Engineer: The target is the uncharacterized MG010 homolog from Mycoplasma pneumoniae, possibly a single domain of it.

Target sequence: MELRNTKLEQLFYIYHRNLKYRCPMQYLTKRGFNLQDLLSVGGGLAYLGEKQWLNLSLYNFNNQLVGFLSRKVGFEKKFLYLPINKPPSKSESFLGLKHLPTETNTIYLVEGDFDWLAFRKGGILNCLPLCGLTLSDKQMKFFQQSKIEKVVLCLDNDFAGKVAAANLERILKNAGFQVKVVQLKGKVKDWNELLLLYPKNWAKALRDHLAL

Starting 65-residue minibinder: MKRPVIIITIPERGYTLYVPDYEATKEEMKEVGKNLAELLKEQKVKIKMEFREEDEEGLDRILRQ

Folding the sequences together gives this model.
């Protein structure tokens, strides 16, 4: 286990340096981010099939590096896991967990990785992405063993996101959490799109939409 | 200045990983390659690995940037 973590940490530093040297700034700017937004979470850059892929590091519940969630640079929405293309089980990890403040009492749950980065850019650091529409049993157990008392569900503004929010609200309330559901209005699909509408006033816009 | 690049082909997955580094020596990158090969072997992934050194023009060609 320790030697495996050391090998993955070598890759982490290489990917992190690659991002600094060859950052795809046009792609990031188009999505509302800059280099520092990715660097602040240990972001990296990988090359697969002659294309750039943005890496986010995945840690298990023992704070051990287990791999990378990689997003293809470009208009095609595509993800894979590096160094091998085998998704880590949600029962073994939670994207962004390493960066969650230790004294978190209220947590915001968003759907995607870029929604998570948008919340962080807006100053809301007590946020985790589901990277899907469910919580695994171990993810739920992590919440139950933490100081978290309130969960704010901030999923996508589409049918699947609304159904998932209703299901999660029921499950989380049954587990003893206070739950609030926040729904985006109008034609804005997700929080990354909302960021693009308010790039210069994002922190204020985010707080307003969360009623803070 | 020439930069080391590890090139890993994974035939059963149908893709190639390019792992350059802008600060490591060739020797450091060979050690990284060895460790990565061991990691992939532990997960029963067959690979073909190549080490290169490339100047900036060569890196641009390999990485298509």
């Amino acid at each position: 286990m320790e030697l495996r973590n050391t090998k993955l940490e070598q890759l982490f530093y290489i990917y992190h340096r690659n991002l600094k040297y060859r950052c795809p700034m046009q792609y990031l700017t188009k999505r509302g981010f800059n280099l520092q937004d990715l660097l602040s979470v240990g972001g990296g850059l990988a090359y697969l099939g002659e294309k750039q892929w943005l890496n986010l590091s995945l840690y298990n519940f023992n704070n051990q590096l287990v791999g990378f969630l990689s997003r293809k640079v470009g208009f095609e929405k595509k993800f894979l896991y590096l160094p091998i293309n085998k998704p880590p089980s949600k029962s073994e990890s939670f994207l962004g967990l390493k960066h969650l403040p230790t004294e978190t009492n209220t947590i915001y749950l968003v759907e995607g990785d870029f929604d998570w980065l948008a919340f962080r850019k807006g100053g809301i650091l007590n946020c985790l992405p589901l990277c899907g529409l469910t919580l695994s049993d171990k993810q739920m157990k992590f919440f139950q063993q933490s100081k978290i008392e309130k969960v704010v569900l901030c999923l996508d503004n589409d049918f699947a996101g609304k159904v998932a929010a209703a299901n999660l609200e029921r499950i989380l309330k049954n587990a003893g959490f206070q739950v609030k559901v926040v729904q985006l209005k109008g034609k804005v699909k997700d929080w990354n799109e909302l960021l693009l509408l308010y790039p210069k006033n994002w922190a204020k816009a985010l707080r307003d939409h969360l009623a803070l | 200045m020439k930069r080391p690049v590890i090139i890993i082909t994974i035939p059963e997955r149908g893709y190639t990983l390019y792992v350059p580094d802008y600060e490591a020596t060739k020797e450091e990158m060979k050690e990284v390659g060895k460790n990565l090969a061991e990691l992939l072997k532990e997960q029963k992934v067959k690979i073909k690995m190549e080490f290169r050194e490339e100047d900036e023009e060569g890196l641009d060609r390999i990485l298509r940037q």

Where does the binder sit?

Analyst: Its second strand pairs with the target's backbone at Y47 and G49. Its first helix and the preceding loop cover the target's helical stretch from R4 to R22 and reach the target loop around I84. Every structure and outcome here is predicted, and none is measured.

Engineer: Does E23Q+L63V do anything to binding?

Analyst: Yes, it greatly weakens predicted binding. The binder's loop residue E23 forms a salt bridge with target R17 and a hydrogen bond with target Y21, while its second helix rests L63 against target Y47. Glutamine removes the charge and valine shortens the reach, but the variant has no reliable pose, and either swap could be responsible. The starting design remains the template, our best so far.

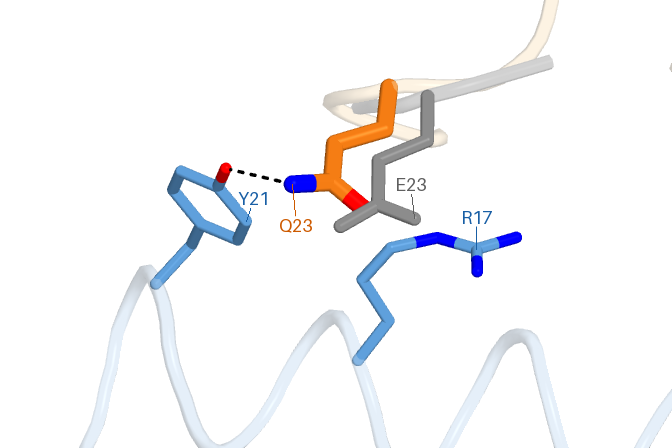
E23Q beside target R17 and Y21, with the old side chain gray, the new one orange and target residues blue. Only one of the repeated predictions is pictured each time, with dashes for its possible hydrogen bonds; a bond that most other predictions lack is treated as absent in the text.

Engineer: What is the impact of Q43N on binding strength?

Analyst: Predicted strength drops sharply. Q43, in the binder's first helix, lies against target I84. Asparagine keeps the amide but is one carbon shorter, so reach may matter, although the variant cannot be placed with confidence.

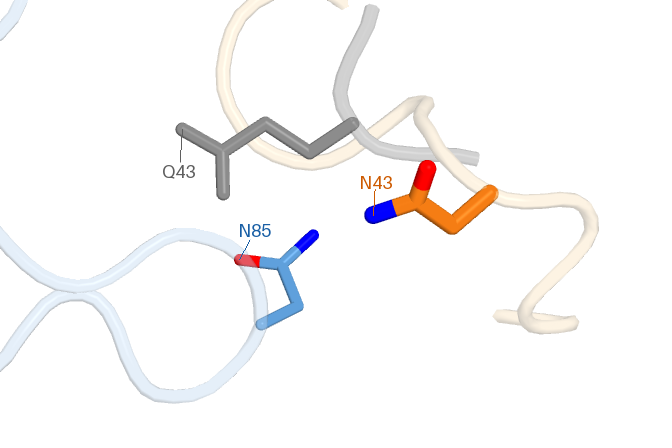
Q43N near target N85, with the old binder laid onto the new pose.

Engineer: If the template acquires T16W, which way would binding move?

Analyst: Far downward, by the prediction. Binder T16 pairs backbone to backbone with target G49. Tryptophan could make the same bond, but its bulk may disturb the strand pairing. No dependable pose emerges to confirm that.

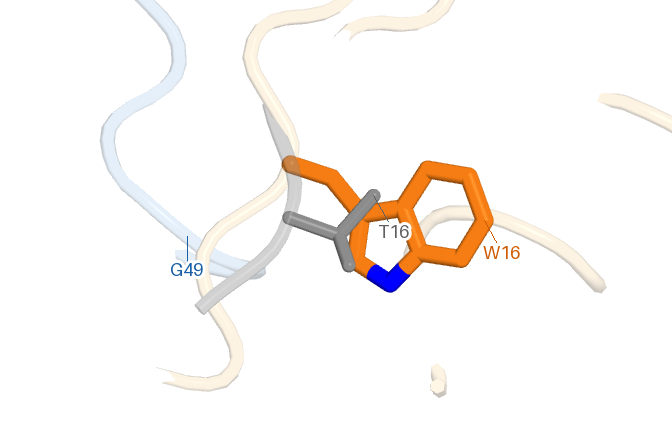
T16W near target G49, with the old binder laid onto the new pose.

Engineer: Is Y18I+R64G predicted to improve on the template?

Analyst: Yes, an improvement, and both swaps carry forward. Binder I18 keeps the backbone bond to target Y47 and adds packing against target G49. Near the binder's tail, glycine gives up most of arginine's contact with target E50. Beta-branched isoleucine suits strands, which may help, but neither swap can be credited alone.

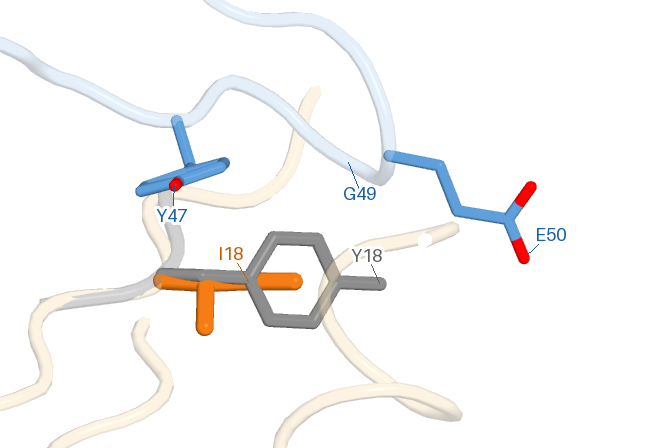
Y18I with target Y47, G49 and E50.

Engineer: Does R13Q+L39Y change binding at all?

Analyst: Yes, modelled binding is much weaker. The binder's loop residue R13 only grazes target I84 and N85, while L39, on its first helix, sits against target R4 and L8. A larger ring might crowd that contact, but the new pose is uncertain and the two effects cannot be separated.

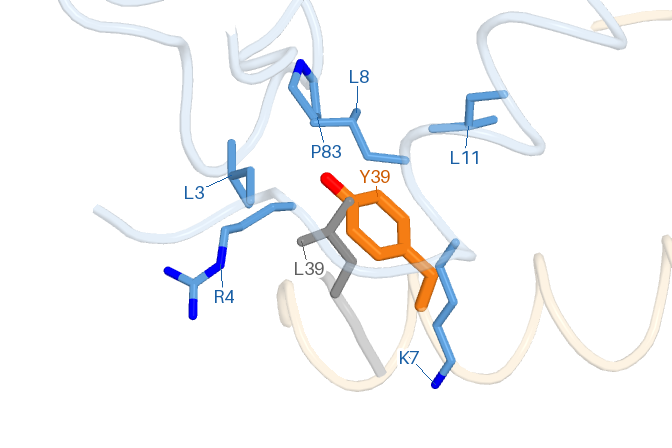
L39Y among target R4, K7, L8 and P83.

Engineer: How does Q43M affect binding strength?

Analyst: Computed strength decreases greatly. Methionine contacts target N85 where glutamine met I84. The binder also loses L39's packing with target L8 and P20's backbone bond to target N18. With asparagine failing too, this position may need both glutamine's length and its polar tip.

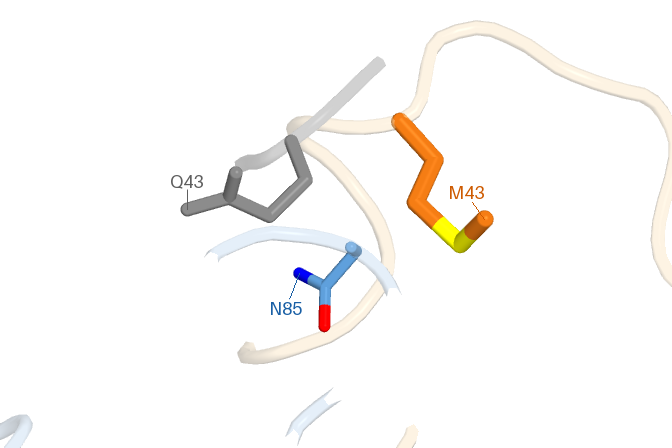
Q43M near target N85, with the old binder laid onto the new pose.

Engineer: Suppose the template takes L40F. Where does binding go?

Analyst: Upward in the prediction, so F40 joins the template. Leucine on the binder's first helix reaches target I84, while phenylalanine covers both P83 and I84, plausibly filling that nonpolar patch better. Binder L17 and L36 also gain contacts with target L82 and L11, respectively.

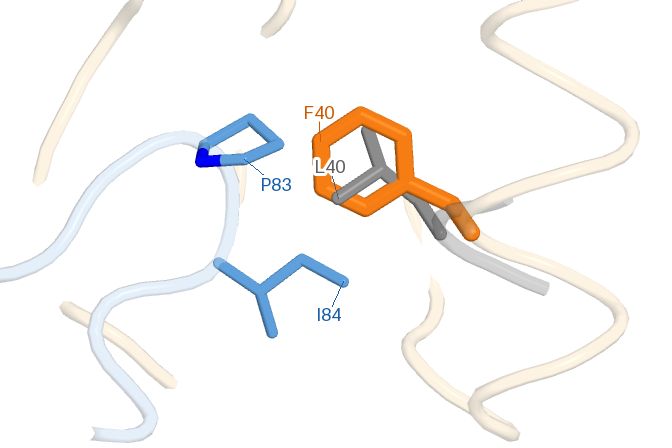
L40F with target P83 and I84.

Engineer: Is L39Y alone expected to be an improvement?

Analyst: No, a large step backward. Binder L39 touches target L8 in this template, and tyrosine leaves no trustworthy pose. This time the swap is isolated, suggesting that the bulky, more polar ring fits poorly in this particular background.

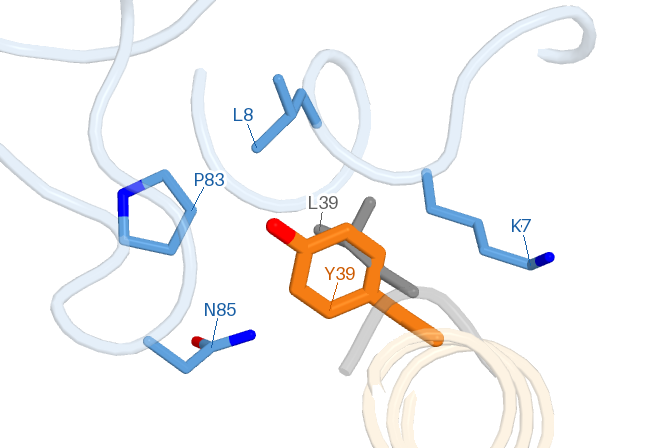
L39Y near target K7, L8, P83 and N85.

Engineer: Does T9E do anything?

Analyst: Yes, it severely weakens predicted binding, and the placement becomes uncertain. T9, in the binder's first strand, has no steady target contact, so the interface doesn't explain this. The added charge might disturb the binder's own fold.

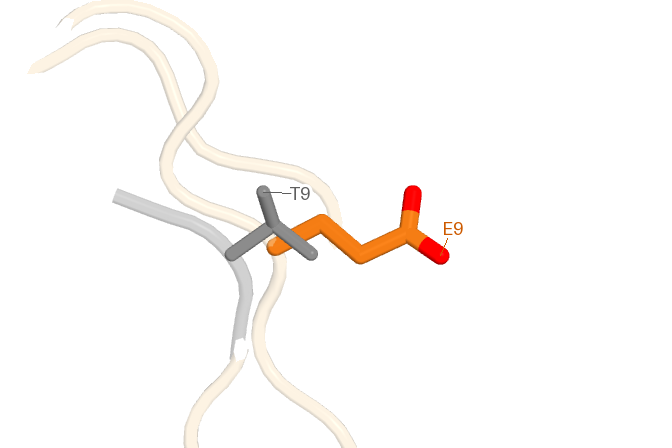
T9E, with no target residue close enough to draw.

Engineer: Identify the impact of G64N.

Analyst: Predicted strength is essentially unaffected, so G64 stays. Asparagine restores the tail's packing against target E50, but binder E38 and E56 lose their salt bridges to target K7 and R22. The gains and losses may cancel.

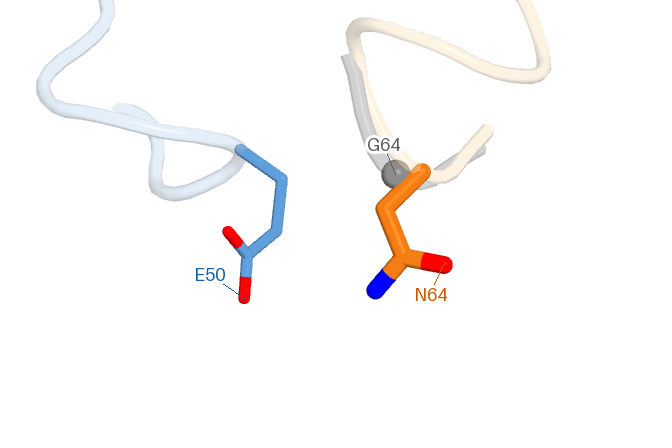
G64N beside target E50.

Engineer: Which direction would F40M move binding?

Analyst: Steeply downward, as modelled. Binder F40 covers target P83 and I84, whereas methionine yields no convincing pose. It is also hydrophobic, but a flexible chain probably cannot replace the ring's broad, rigid face.

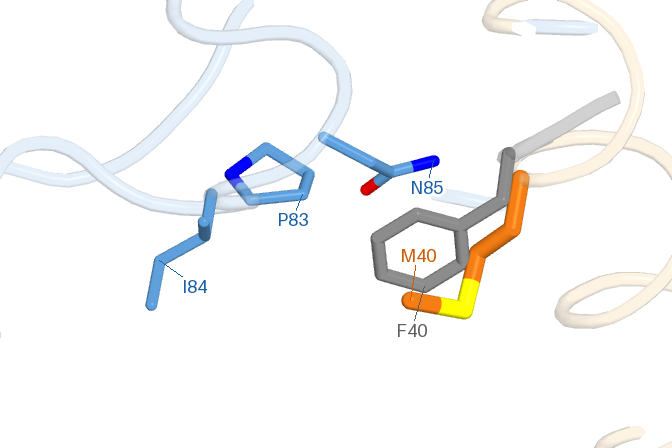
F40M with target P83, I84 and N85.

Engineer: Is F40L+Q65R predicted to beat the template?

Analyst: No, a step backward. Leucine keeps target I84 but loses P83, and binder Y15 loses its hydrogen bonds to that loop's backbone. The binder's last residue only brushes the target as either glutamine or arginine. Given the earlier L40F result, removing the ring is the likelier cause.

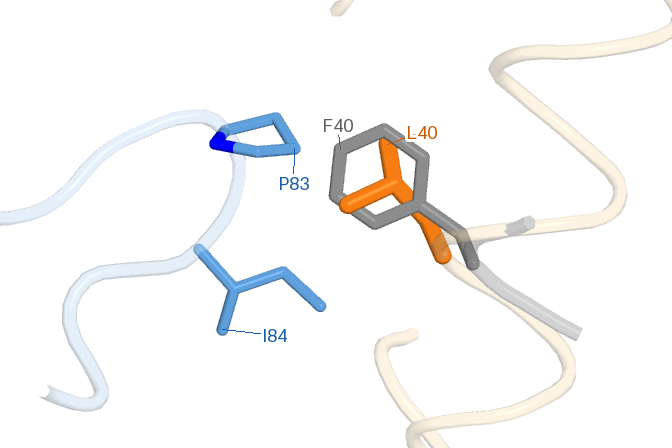
F40L with target P83 and I84.

Engineer: Does R13Q by itself affect binding?

Analyst: Yes, it slightly strengthens predicted binding and enters the template. Arginine here hydrogen-bonds to the backbone of target I84. Glutamine bonds to the backbone of target N85 instead and also packs against that residue, so the shorter, neutral side chain may fit more snugly. Binder Y15 gains contact with target L80, and binder V45 with target I84.

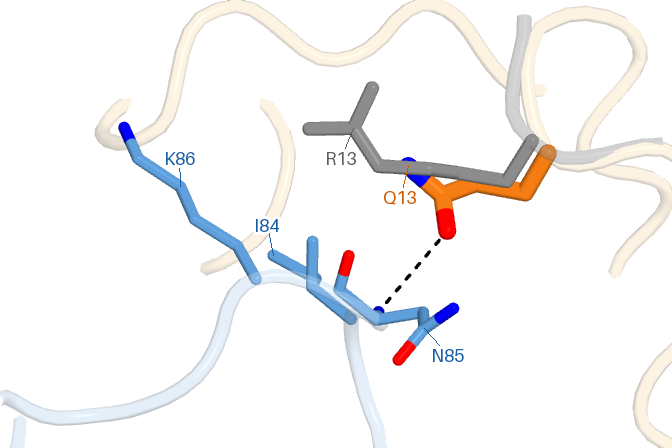
R13Q beside target I84, N85 and K86.

Engineer: What impact does Y22P+L39Y have?

Analyst: Computed strength is about the same, and neither swap is kept. The binder's loop residue Y22 contacts target N18, Y21 and R22, with a hydrogen bond to R22. Proline loses that bond and lies against target R17 and Y21. Binder Y39 meets target K7, L8 and I84, where leucine met R4 and L8. Tyrosine can therefore fit, perhaps because of the proline or because Q13 and F40 are now present together.

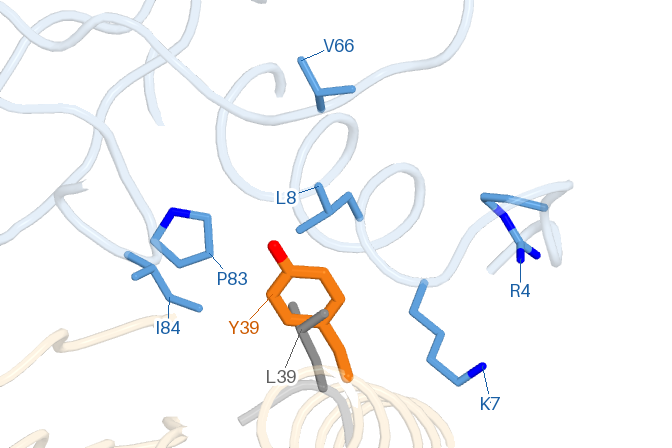
L39Y among target R4, K7, L8 and I84.

Engineer: If the template acquires V32N+I62Y, where does binding head?

Analyst: Far downward in the prediction, with a different pose. Binder V32 normally sits against target I14, and binder I62 skims target G49 and E50. Afterward, asparagine bonds to the backbone of target K200 and tyrosine grazes target Q36. Making a hydrophobic helix contact polar could dislodge the binder, though neither swap is isolated.

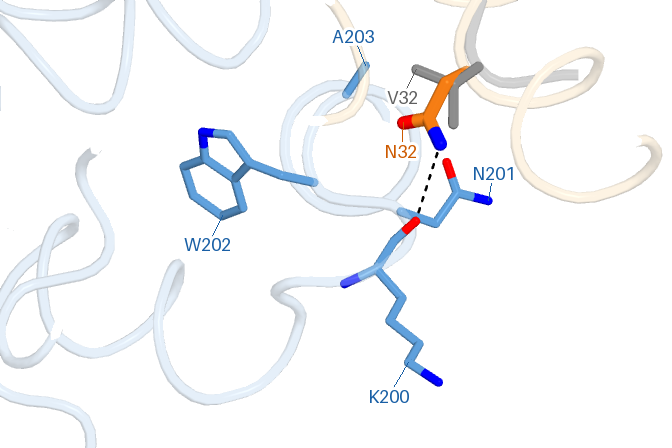
V32N near target K200 through A203, with the old binder laid onto the new pose.

Engineer: Is L39E a predicted improvement?

Analyst: No, a major step backward. Glutamate makes a salt bridge with target R4 but gives up leucine's packing against R4 and L8, and binder Q13 loses its hold on target N85. The charge pair apparently cannot repay the lost nonpolar contact.

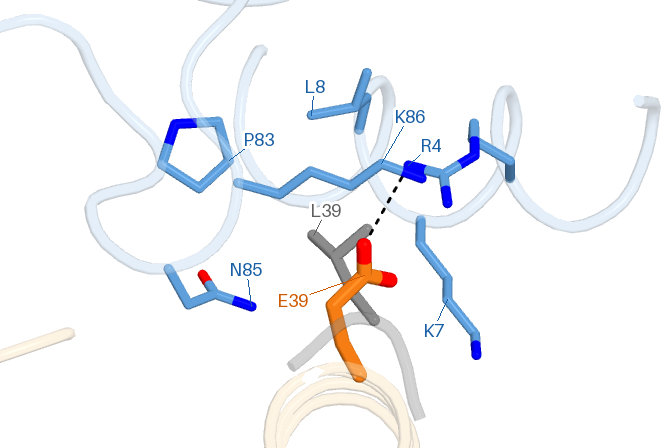
L39E near target R4, K7, L8 and N85.

Engineer: Does D21L alter binding?

Analyst: Yes, expected binding is far weaker. This binder loop position trades a salt bridge with target R17 for packing against target I14. Farther off, binder Q13 and Y15 lose contact with target N85 and L48, respectively. The acid may help position the whole binder.

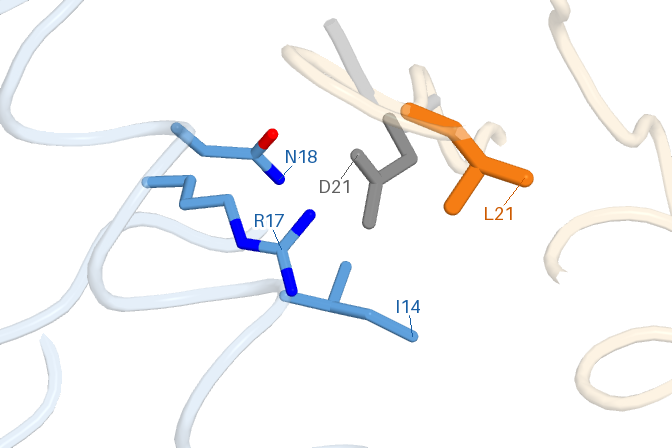
D21L with target I14, R17 and N18.

Engineer: Identify the effect of E38K+G64R.

Analyst: Predicted strength falls heavily, with no reliable pose. E38, on the binder's first helix, forms a salt bridge with target K7, while binder G64 hardly reaches target E50. Lysine would put like charges together, a plausible cause, though the arginine may contribute.

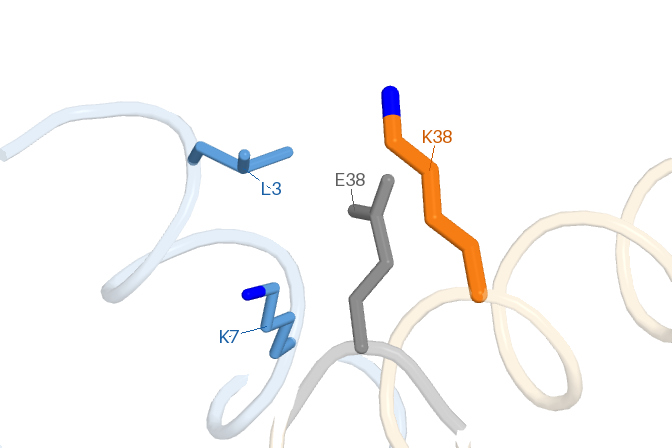
E38K near target L3 and K7.

Engineer: With I18F+G64R, which way would binding move?

Analyst: Downward, as computed. Phenylalanine keeps isoleucine's contacts with target Y47 and G49, and arginine settles against target E50. However, binder Y15 loses target L80 and L82, and binder E38 loses its bridge to target K7. Those distant losses may explain the decline, but they can't be assigned to either swap.

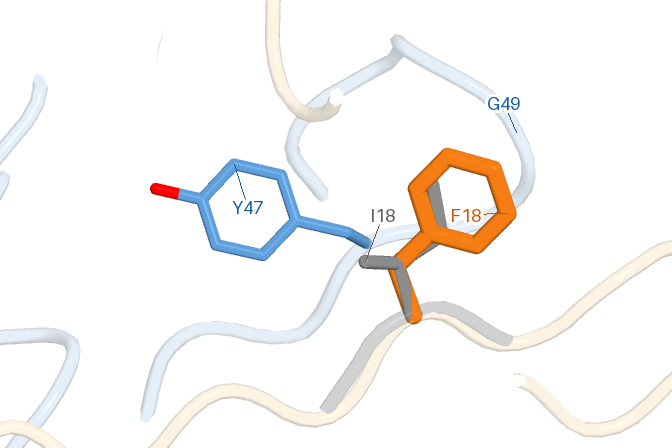
I18F with target Y47 and G49.

Engineer: Which design is best overall?

Analyst: The template carrying R13Q+Y18I+L40F+R64G, which is predicted to bind far better than the start and has a confidently modelled interface.

Final sequence: MKRPVIIITIPEQGYTLIVPDYEATKEEMKEVGKNLAELFKEQKVKIKMEFREEDEEGLDRILGQ

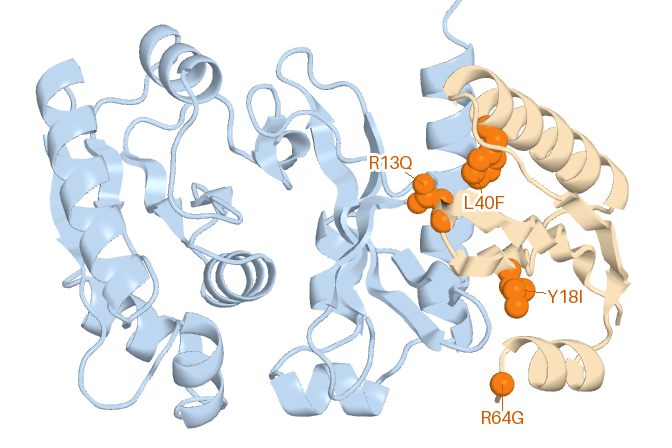
The final complex, with the target pale blue, the binder pale orange and side chains that differ from the start as orange spheres.

Engineer: What does this target want from a binder?

Analyst: The predictions favor a strand that pairs with target Y47 and G49, here through beta-branched T16 and I18, the latter adopted together with G64. Around the target's P83 to N85 loop, they favor a binder with aromatic F40, hydrogen bonds from Y15 and Q13, and glutamine at 43.

Along the target's helical stretch, they favor nonpolar binder residues at 32 and 39 against target I14 and L8, and acids at 21, 23 and 38 facing target R17 and K7. The evidence for 23, 32 and 38 comes only from paired swaps.

In the binder, they disfavor removing those acids or the ring at 40, tryptophan at 16, glutamate at 9 or 39, and asparagine or methionine at 43. Tyrosine at 39 is risky, being tolerated in only one background.